The starting design is a 73-residue helical minibinder that lays its first, third and fourth helices against a largely helical face of the target, tetratricopeptide repeat domain 32 from Euteleostomi. Every structure here is computed, and every binding outcome is inferred from those models, with nothing measured.

Target sequence: MDARQGRQNHAALTLAQAHFQKGEYAEAEELYSAYIGQCACAGSAGQAPGSKCSPEDLATAYNNRGQIKYFRVDFYEAMDDYTSAIEVQPTFEVPYYNRGLILYRLGYFDDALEDFKKVLNLNPEFQDATLSLRQTILDKEEKQKRNY

Starting binder sequence: PTRREIIMQMLREIRRYVSNSDEIPDEAKEEAYYLISLAENTDDDEEMASYFSVLMSLLSAVLGNEDLRRFFQ

The two are predicted to dock like this:
């Protein structure tokens, strides 16, 4: 891959993010998927000098595609994208929070708690994770009372 | 829980937030209530998910994606 391909990758990501912010999810998803695919090709076998996908940008692309899937209620597909974002950038707290929300919705409370705790370890001021952690504890206790 | 049950729970949470929000214009609130009602009243799970997705797009355009995550707390 050459520097021109790197510039084309960044342009696709910029356009994807513009669509995403407008709620134009089909367009954004297509462009995030194209960006991710081009990064995999560039990073594996034939990366040209100057052709780079930063871990931060790639993690953002995965996370945002995951959010689009979450809004379609495609939970397992969304979690795959959130997990890929985490693998690329383990210190990025947002996909841990987003995966925790899905785990909470599916009733996997212990797994959700682990993700919310990781969010707060990385960013103690993540107020939404504090609230979600507390709600998950309460719902876990309520479920145990009903199902015990 | 089933996907339908999860969507129904989320719709109840969204309805509560929309009705209490000062940030959502009245026209958008009316459209949100209509989409919630369509989703709640269909027997077709694919149609329900489609209405939910349209509702998410509407709310994202009005509130932004970061604010949208807070609805589900």

On binder helix 1, Arg3 and Ile7 meet the target loop at Val73, while Ile6, Met10 and Glu13 gather around target Arg105. Helix 3 sets Phe52 against target Val73, Met56 against target Phe71, and Ser57 and Ser60 beside target Tyr25. Helix 4 reaches target Phe20 through Asn65, target Phe71 through Leu68 and target Asp128 through Arg70. Each variant is made from the parent, meaning the best design so far.

For S57A/L68F, predicted binding to the target is steady. Binder Ala57 still touches target Tyr25 but lacks the hydroxyl that bonded to the backbone of target Gly23, and binder Asn65 loses its hydrogen bonds too. Phenylalanine at binder position 68 meets target Phe71 as leucine did, with no evident net benefit. The starting design remains the parent.

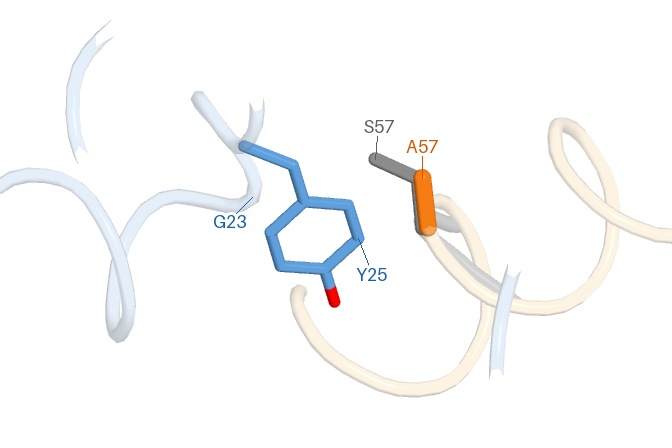
S57A beside target Gly23 and Tyr25, with the old side chain gray, the new one orange and target residues blue. Each close-up shows one of several predicted models, with close polar atoms joined by dashes; the discussion ignores those that don't recur across predictions.

R3F/M10I in the binder is expected to lower affinity for the target. Binder Arg3 bonds to the backbone of target Arg72 and Val73 and forms a salt bridge with target Asp74, whereas phenylalanine only rests on the valine. Binder Ile10 keeps methionine's contact with target Arg105 but no longer reaches target Tyr70. Either loss could be responsible.

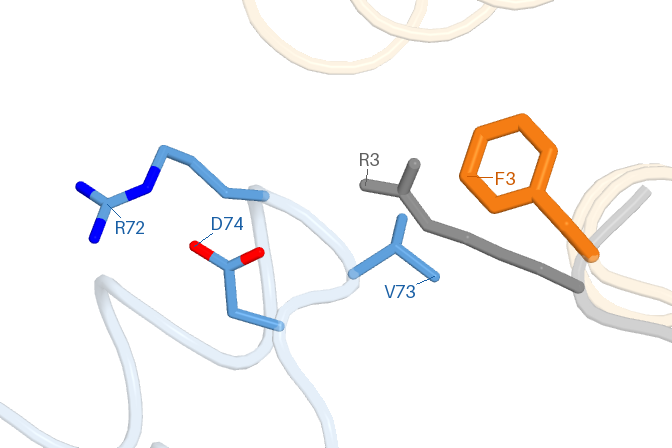
R3F with target Arg72, Val73 and Asp74.

The computed annotation for R3P/E13D is strongly affinity-reducing. The binder cannot be placed reliably, so there are no new contacts to read. Proline cannot supply arginine's side-chain bonds to the target loop, and aspartate shortens the acid that paired with target Arg105. Helix 1 may therefore lose its hold at both ends.

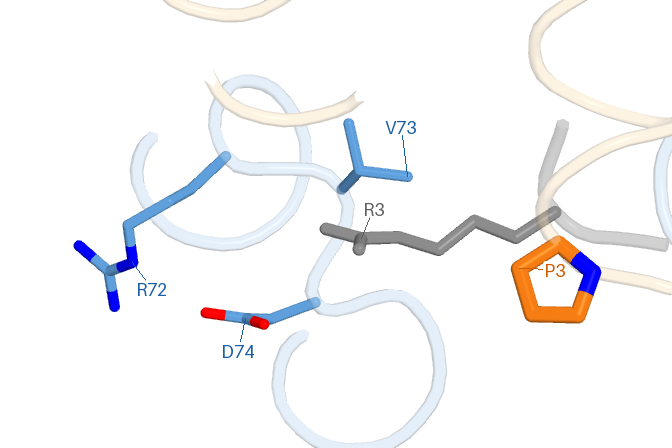
R3P with target Arg72, Val73 and Asp74.

Against the parent, the A49S/N65K variant ties on predicted affinity. Binder position 49 only grazes target Arg72 with either side chain. Binder Lys65 finds no lasting partner, giving up asparagine's contacts with target Phe20 and Tyr25, while the backbone of binder Met56 gains a hydrogen bond to that tyrosine. The asparagine's bonds look dispensable, or at least replaceable.

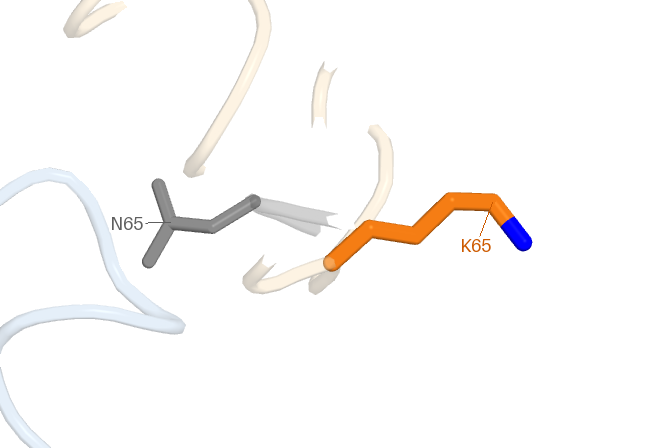
N65K, with the old binder laid onto the new pose and no target residue near enough to draw.

Modelled affinity after M56Y/Q73L stands below that of the parent. Binder Tyr56 still meets target Phe71, and the binder's last residue moves from target Asp128 to Gln67 as the pose shifts. The backbone of binder Arg70 gains a bond to target Arg105, but binder Ser57 and Ser60 lose their hold on the target's Gly23 and Tyr25 patch. Unseating helix 3 plausibly explains the cost, though either replacement could cause it.

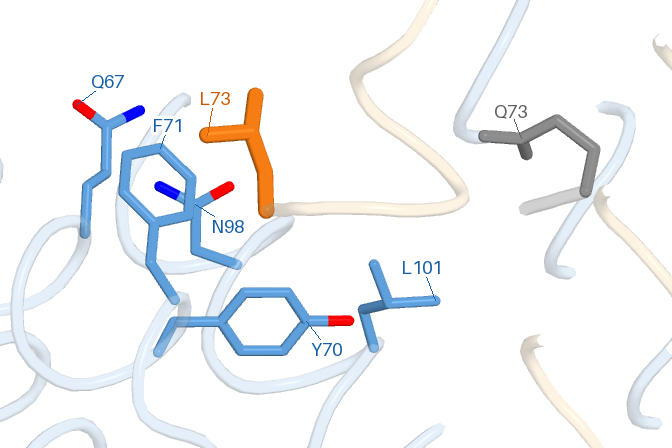
Q73L, with the old binder laid onto the new pose, among target Gln67, Tyr70, Phe71, Asn98 and Leu101.

The S53F/S57Y variant is set against the parent, and its computed binding is inferior. Binder Phe53 lies against target Tyr25, Phe71 and Arg72, a surface serine scarcely reached. Binder Tyr57 touches target Gly23, but without serine's backbone bond or its contact with target Tyr25. These rings may be too bulky for a place where helix 3 runs close to the target.

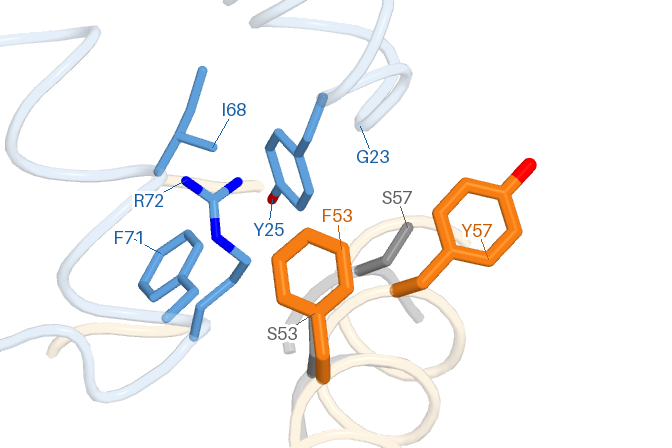
S53F/S57Y with target Gly23, Tyr25, Ile68, Phe71 and Arg72.

For A49D/S60F, binding is predicted to hold steady. Binder Asp49 has no stable partner, and Phe60 exchanges serine's hydrogen bond to target Tyr25 for contact with target Gly23. Binder Ser57 loses its contacts and Ile6 leaves target Arg105, while binder Met10 gains target Val73. Gains and losses may cancel, and neither replacement is kept.

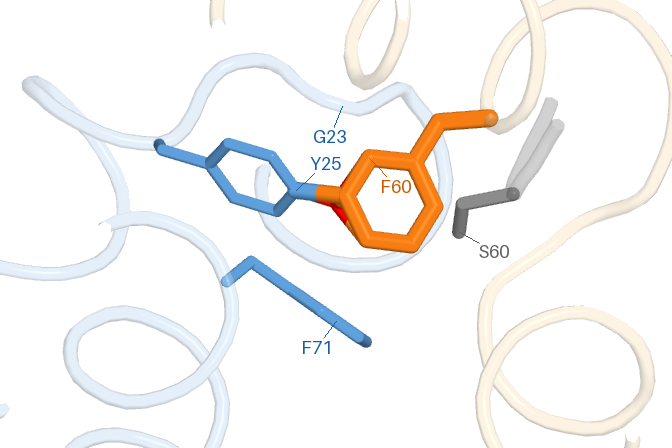
S60F with target Gly23, Tyr25 and Phe71.

N65M/Q73E in the binder is expected to reduce affinity. Binder Met65 trades asparagine's hydrogen bonds for packing against target Phe20, Gln67 and Phe71. Binder Glu73 touches target Leu131 but brings a negative charge close to target Asp128, where neutral glutamine sat before. Repulsion between the acids is a likely cause, although the pair does not isolate it.

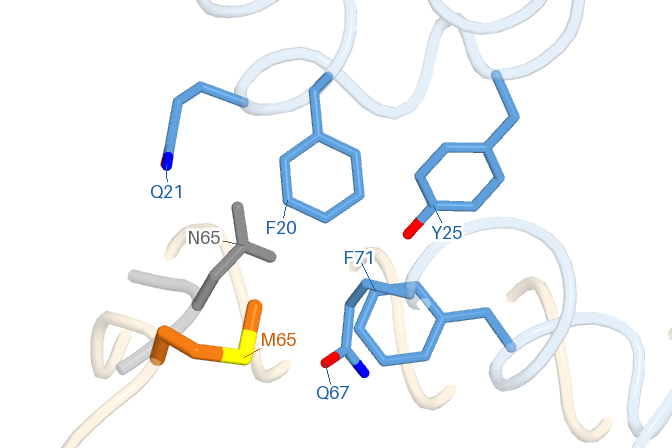
N65M with target Phe20, Gln21, Tyr25, Gln67 and Phe71.

The prediction for R3K/S57A reads as affinity-enhancing. Binder Lys3 keeps the packing and backbone bond at target Val73 while dropping arginine's links to target Arg72 and Asp74. Binder Ala57 rests on target Tyr25 without serine's bond to target Gly23, and binder Asn65 loses its bond to the tyrosine. These losses do not explain the gain. The earlier tie containing S57A hints at a role for lysine, but L68F clouds that comparison. Both replacements are carried into the new parent.

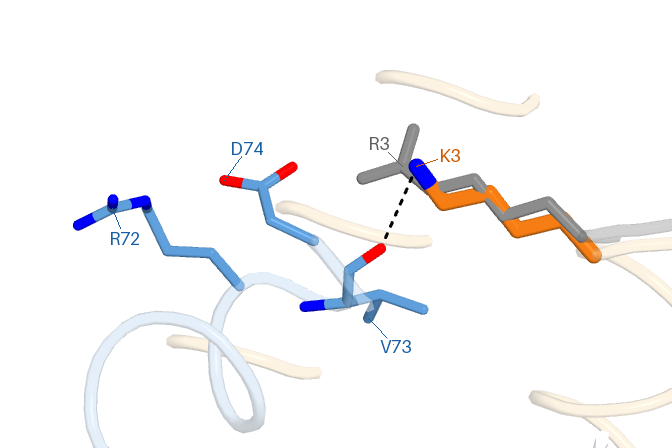
R3K with target Arg72, Val73 and Asp74.

Against this parent, the K3M/R69Y variant ties on modelled affinity. Binder Met3 gives up the backbone bond but lies across target Val73 and Phe75, so a positive charge here seems optional. Binder Tyr69 keeps arginine's contact with target Tyr97 and loses target Phe126. New contacts from binder Ser60, Ala61 and Phe72 may compensate. The parent is unchanged.

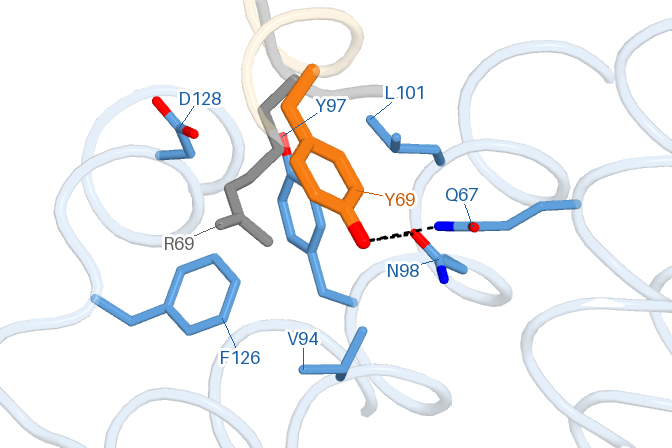
R69Y among target Gln67, Val94, Tyr97, Asn98, Leu101, Phe126 and Asp128.

Predicted affinity after K3L/M10Q stands far below that of the parent, and no trustworthy pose emerges. Leucine cannot make lysine's hydrogen bond to the backbone of target Val73, and glutamine puts a polar amide where methionine lay against target Tyr70 and Arg105. Since a nonpolar residue was just tolerated at binder position 3, suspicion leans toward M10Q, though leucine's branched shape could also matter.

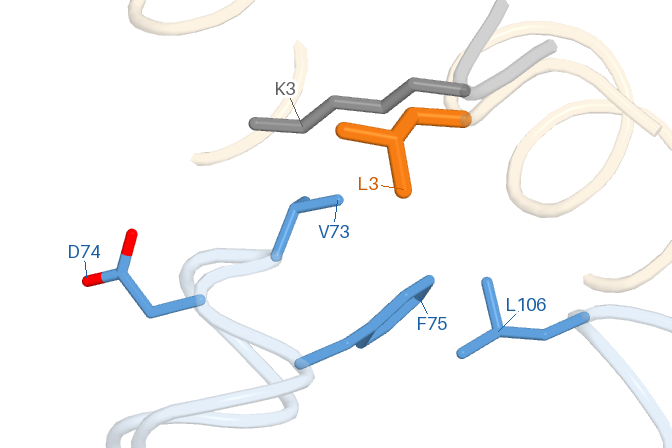
K3L with target Val73, Asp74, Phe75 and Leu106.

When S53Y/M56L is set against the parent, its computed binding comes out inferior. Binder Tyr53 spreads over target Tyr25, Phe71 and Arg72, and binder Leu56 keeps methionine's contact with target Phe71. Binder Lys3 and Asn65 gain polar contacts, yet Phe52 comes off target Phe71 and binder Pro1 off target Leu106. A ring at position 53 again accompanies a setback, perhaps because its bulk disturbs neighbouring packing.

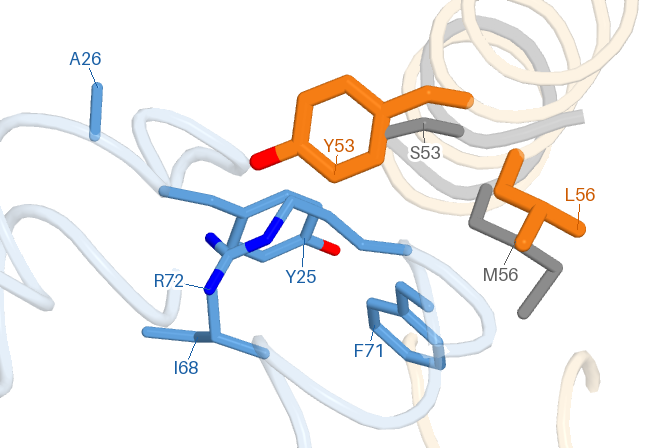
S53Y/M56L with target Tyr25, Ala26, Ile68, Phe71 and Arg72.

For K3R/I6A, predicted binding is lower. Binder Arg3 restores the salt bridge to target Asp74 and also touches target Phe75. Binder Ala6 still meets target Phe75 and Arg105, but a methyl group offers much less nonpolar surface than isoleucine. The cost could come from thinner packing, from the return to arginine, or from both.

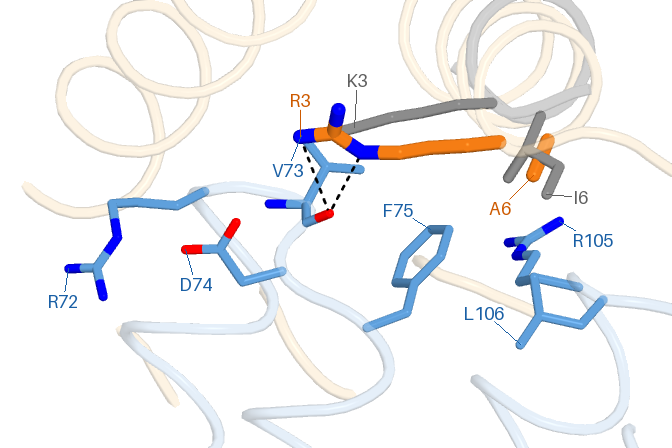
K3R/I6A with target Arg72, Val73, Asp74, Phe75, Arg105 and Leu106.

L68V/Q73W in the binder is expected to leave affinity intact. Binder Val68 stays on target Phe71. Where glutamine only brushed the surface, binder Trp73 lies against target Leu101, Tyr104, Ser132 and Gln135 and hydrogen-bonds to the serine. Binder Arg70 also gains a salt bridge to target Asp128. The smaller valine may offset these additions, or they may be worth little. Neither replacement is kept.

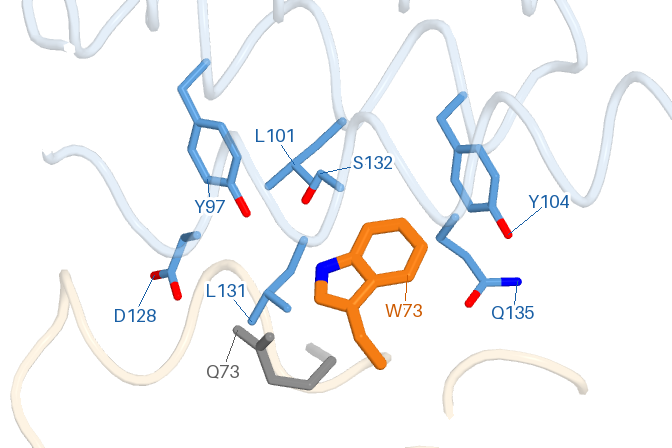
Q73W among target Tyr97, Leu101, Tyr104, Asp128, Leu131, Ser132 and Gln135.

The computed annotation for A57K/R69A is affinity-reducing. Binder Lys57 hardly engages target Tyr25, on which alanine rested, and binder Ala69 gives up arginine's packing against target Tyr97 and Phe126. Binder Phe52 also leaves target Phe71. New polar contacts from binder Asn65 and Arg70 apparently cannot make up for uncovering these aromatic side chains.

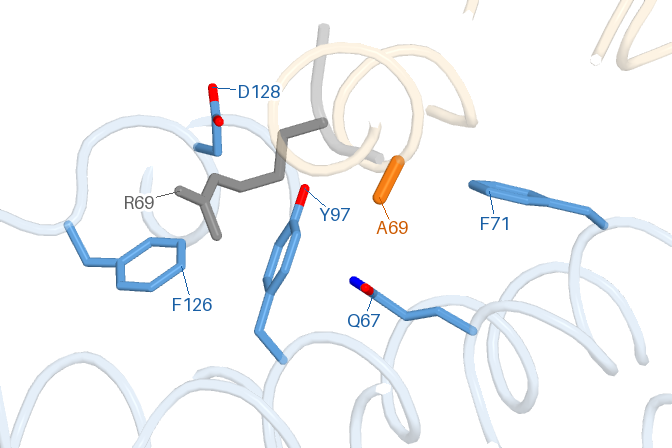
R69A with target Gln67, Phe71, Tyr97, Phe126 and Asp128.

Against the parent, the K3R/L68V variant loses on predicted affinity. Binder Arg3 regains its links to target Arg72 and Asp74, binder Val68 still touches target Phe71, and further contacts appear elsewhere, so the contacts do not account for the decline. Both returns to arginine fit a preference for lysine, though each also shrinks a hydrophobic side chain.

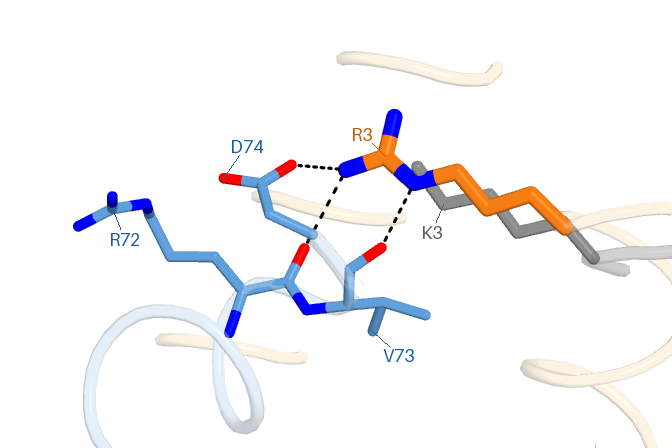
K3R with target Arg72, Val73 and Asp74.

Modelled affinity after S60T/R70H stands above that of the parent. Binder Ser60 only skims the target in the parent, whereas Thr60 sits against target Gln21 and Gly23 and hydrogen-bonds to target Tyr25. Its extra methyl group may fill space and steady the hydroxyl. Binder His70 bonds to target Asp128, where arginine had no consistent contact. Either could supply the gain, and both enter the new parent.

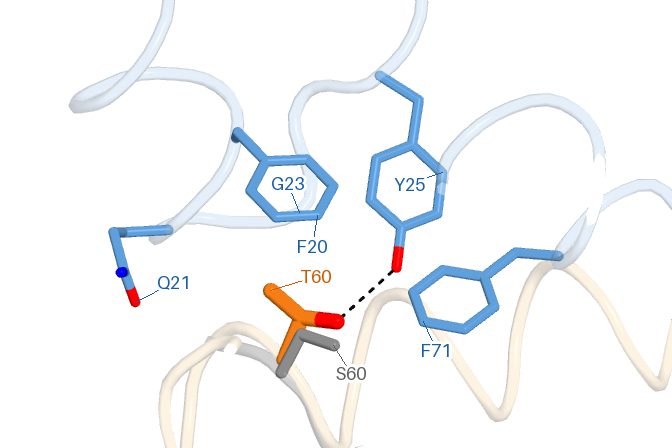
S60T with target Phe20, Gln21, Gly23, Tyr25 and Phe71.

The I7M/T60K variant is set against this parent, and its predicted binding is far inferior. Binder Met7 touches target Val73 as isoleucine did, although neighbouring binder Ile6 loses target Leu106. Binder Lys60 stretches across target Phe20, Gln21, Gly23 and Tyr25 without threonine's hydrogen bond. Confining a charge with no acidic partner could be costly, but a contribution from I7M cannot be excluded.

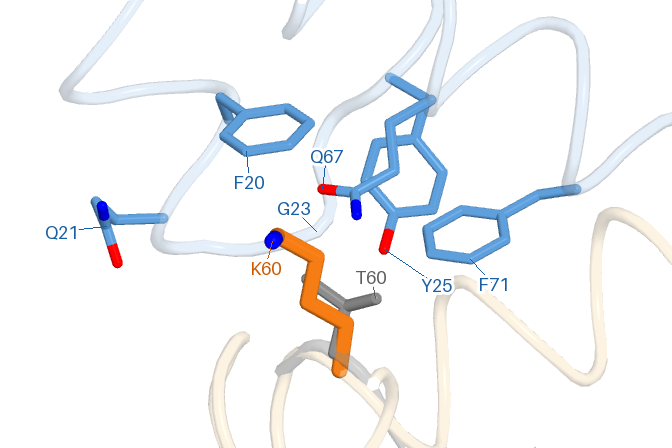
T60K with target Phe20, Gln21, Gly23, Tyr25, Gln67 and Phe71.

For S53T/N65A, predicted binding is higher. Binder Thr53 turns serine's glancing approach into packing against target Tyr25 and Phe71, with a hydrogen bond to the latter's backbone. It seems to fit a space that the aromatic replacements overfilled. Binder Ala65 preserves the contact with target Phe20 and the bond to target Gln21, which comes from the binder's backbone and needs no side-chain amide. Both replacements are kept, with their shares unresolved.

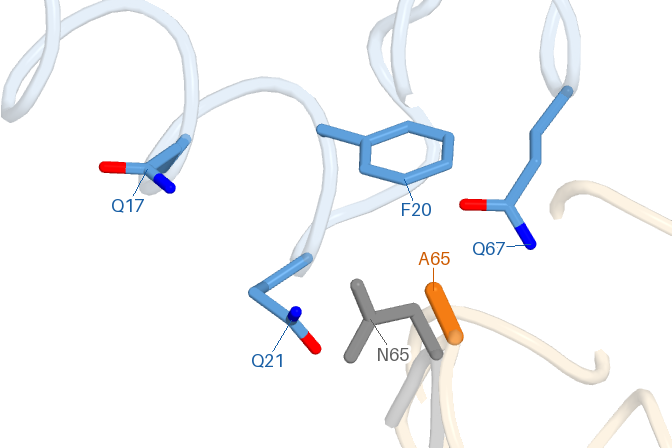
N65A with target Gln17, Phe20, Gln21 and Gln67.

The best design overall is R3K/S53T/S57A/S60T/N65A/R70H. It is predicted to bind far better than the starting design, and its interface is modelled with confidence.

Final binder sequence: PTKREIIMQMLREIRRYVSNSDEIPDEAKEEAYYLISLAENTDDDEEMASYFTVLMALLTAVLGAEDLRHFFQ

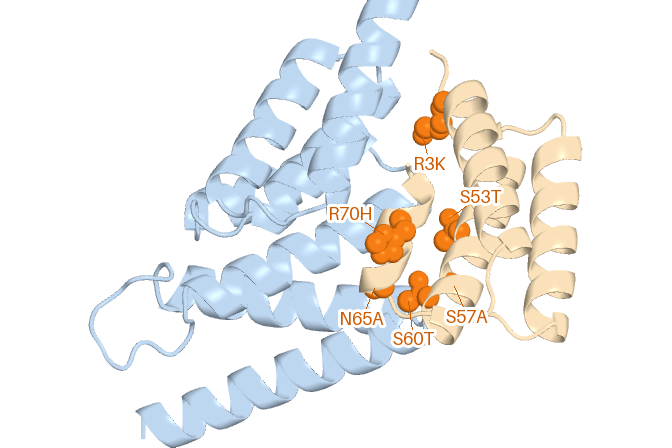
The whole final complex, with the target pale blue, the binder pale orange and side chains that differ from the start as orange spheres.

The predictions favor a binder that covers target Tyr25, Phe71 and Val73 with closely fitted side chains, although paired replacements make each positional preference an inference. On binder helix 3, the favored residues facing the tyrosine are small: threonine at 53 and 60, offering both a methyl group and a hydrogen bond, and alanine at 57. Binder Phe52, Met56 and Leu68 supply hydrophobic cover for target Phe71. On helix 1, the models favor Lys3 at the backbone of target Val73 and the retention of nonpolar binder Ile6, Ile7 and Met10, with Glu13 paired to target Arg105. On helix 4, Ala65 suffices against target Phe20, binder Arg69 covers target Tyr97, and binder His70 gives target Asp128 a hydrogen-bond partner.

The predictions disfavor variants with aromatic rings at binder position 53, large side chains at 57, lysine at 60, alanine at 6 or 69, or an acid at 73 beside target Asp128. The same holds for those that replace Met10 or Met56, or combine proline at 3 with a shortened acid at 13. Extra salt bridges and broader contacts do not reliably raise predicted affinity here, and the models instead favor modest changes that keep the hydrophobic packing and bring small hydrogen-bonding groups close to the target.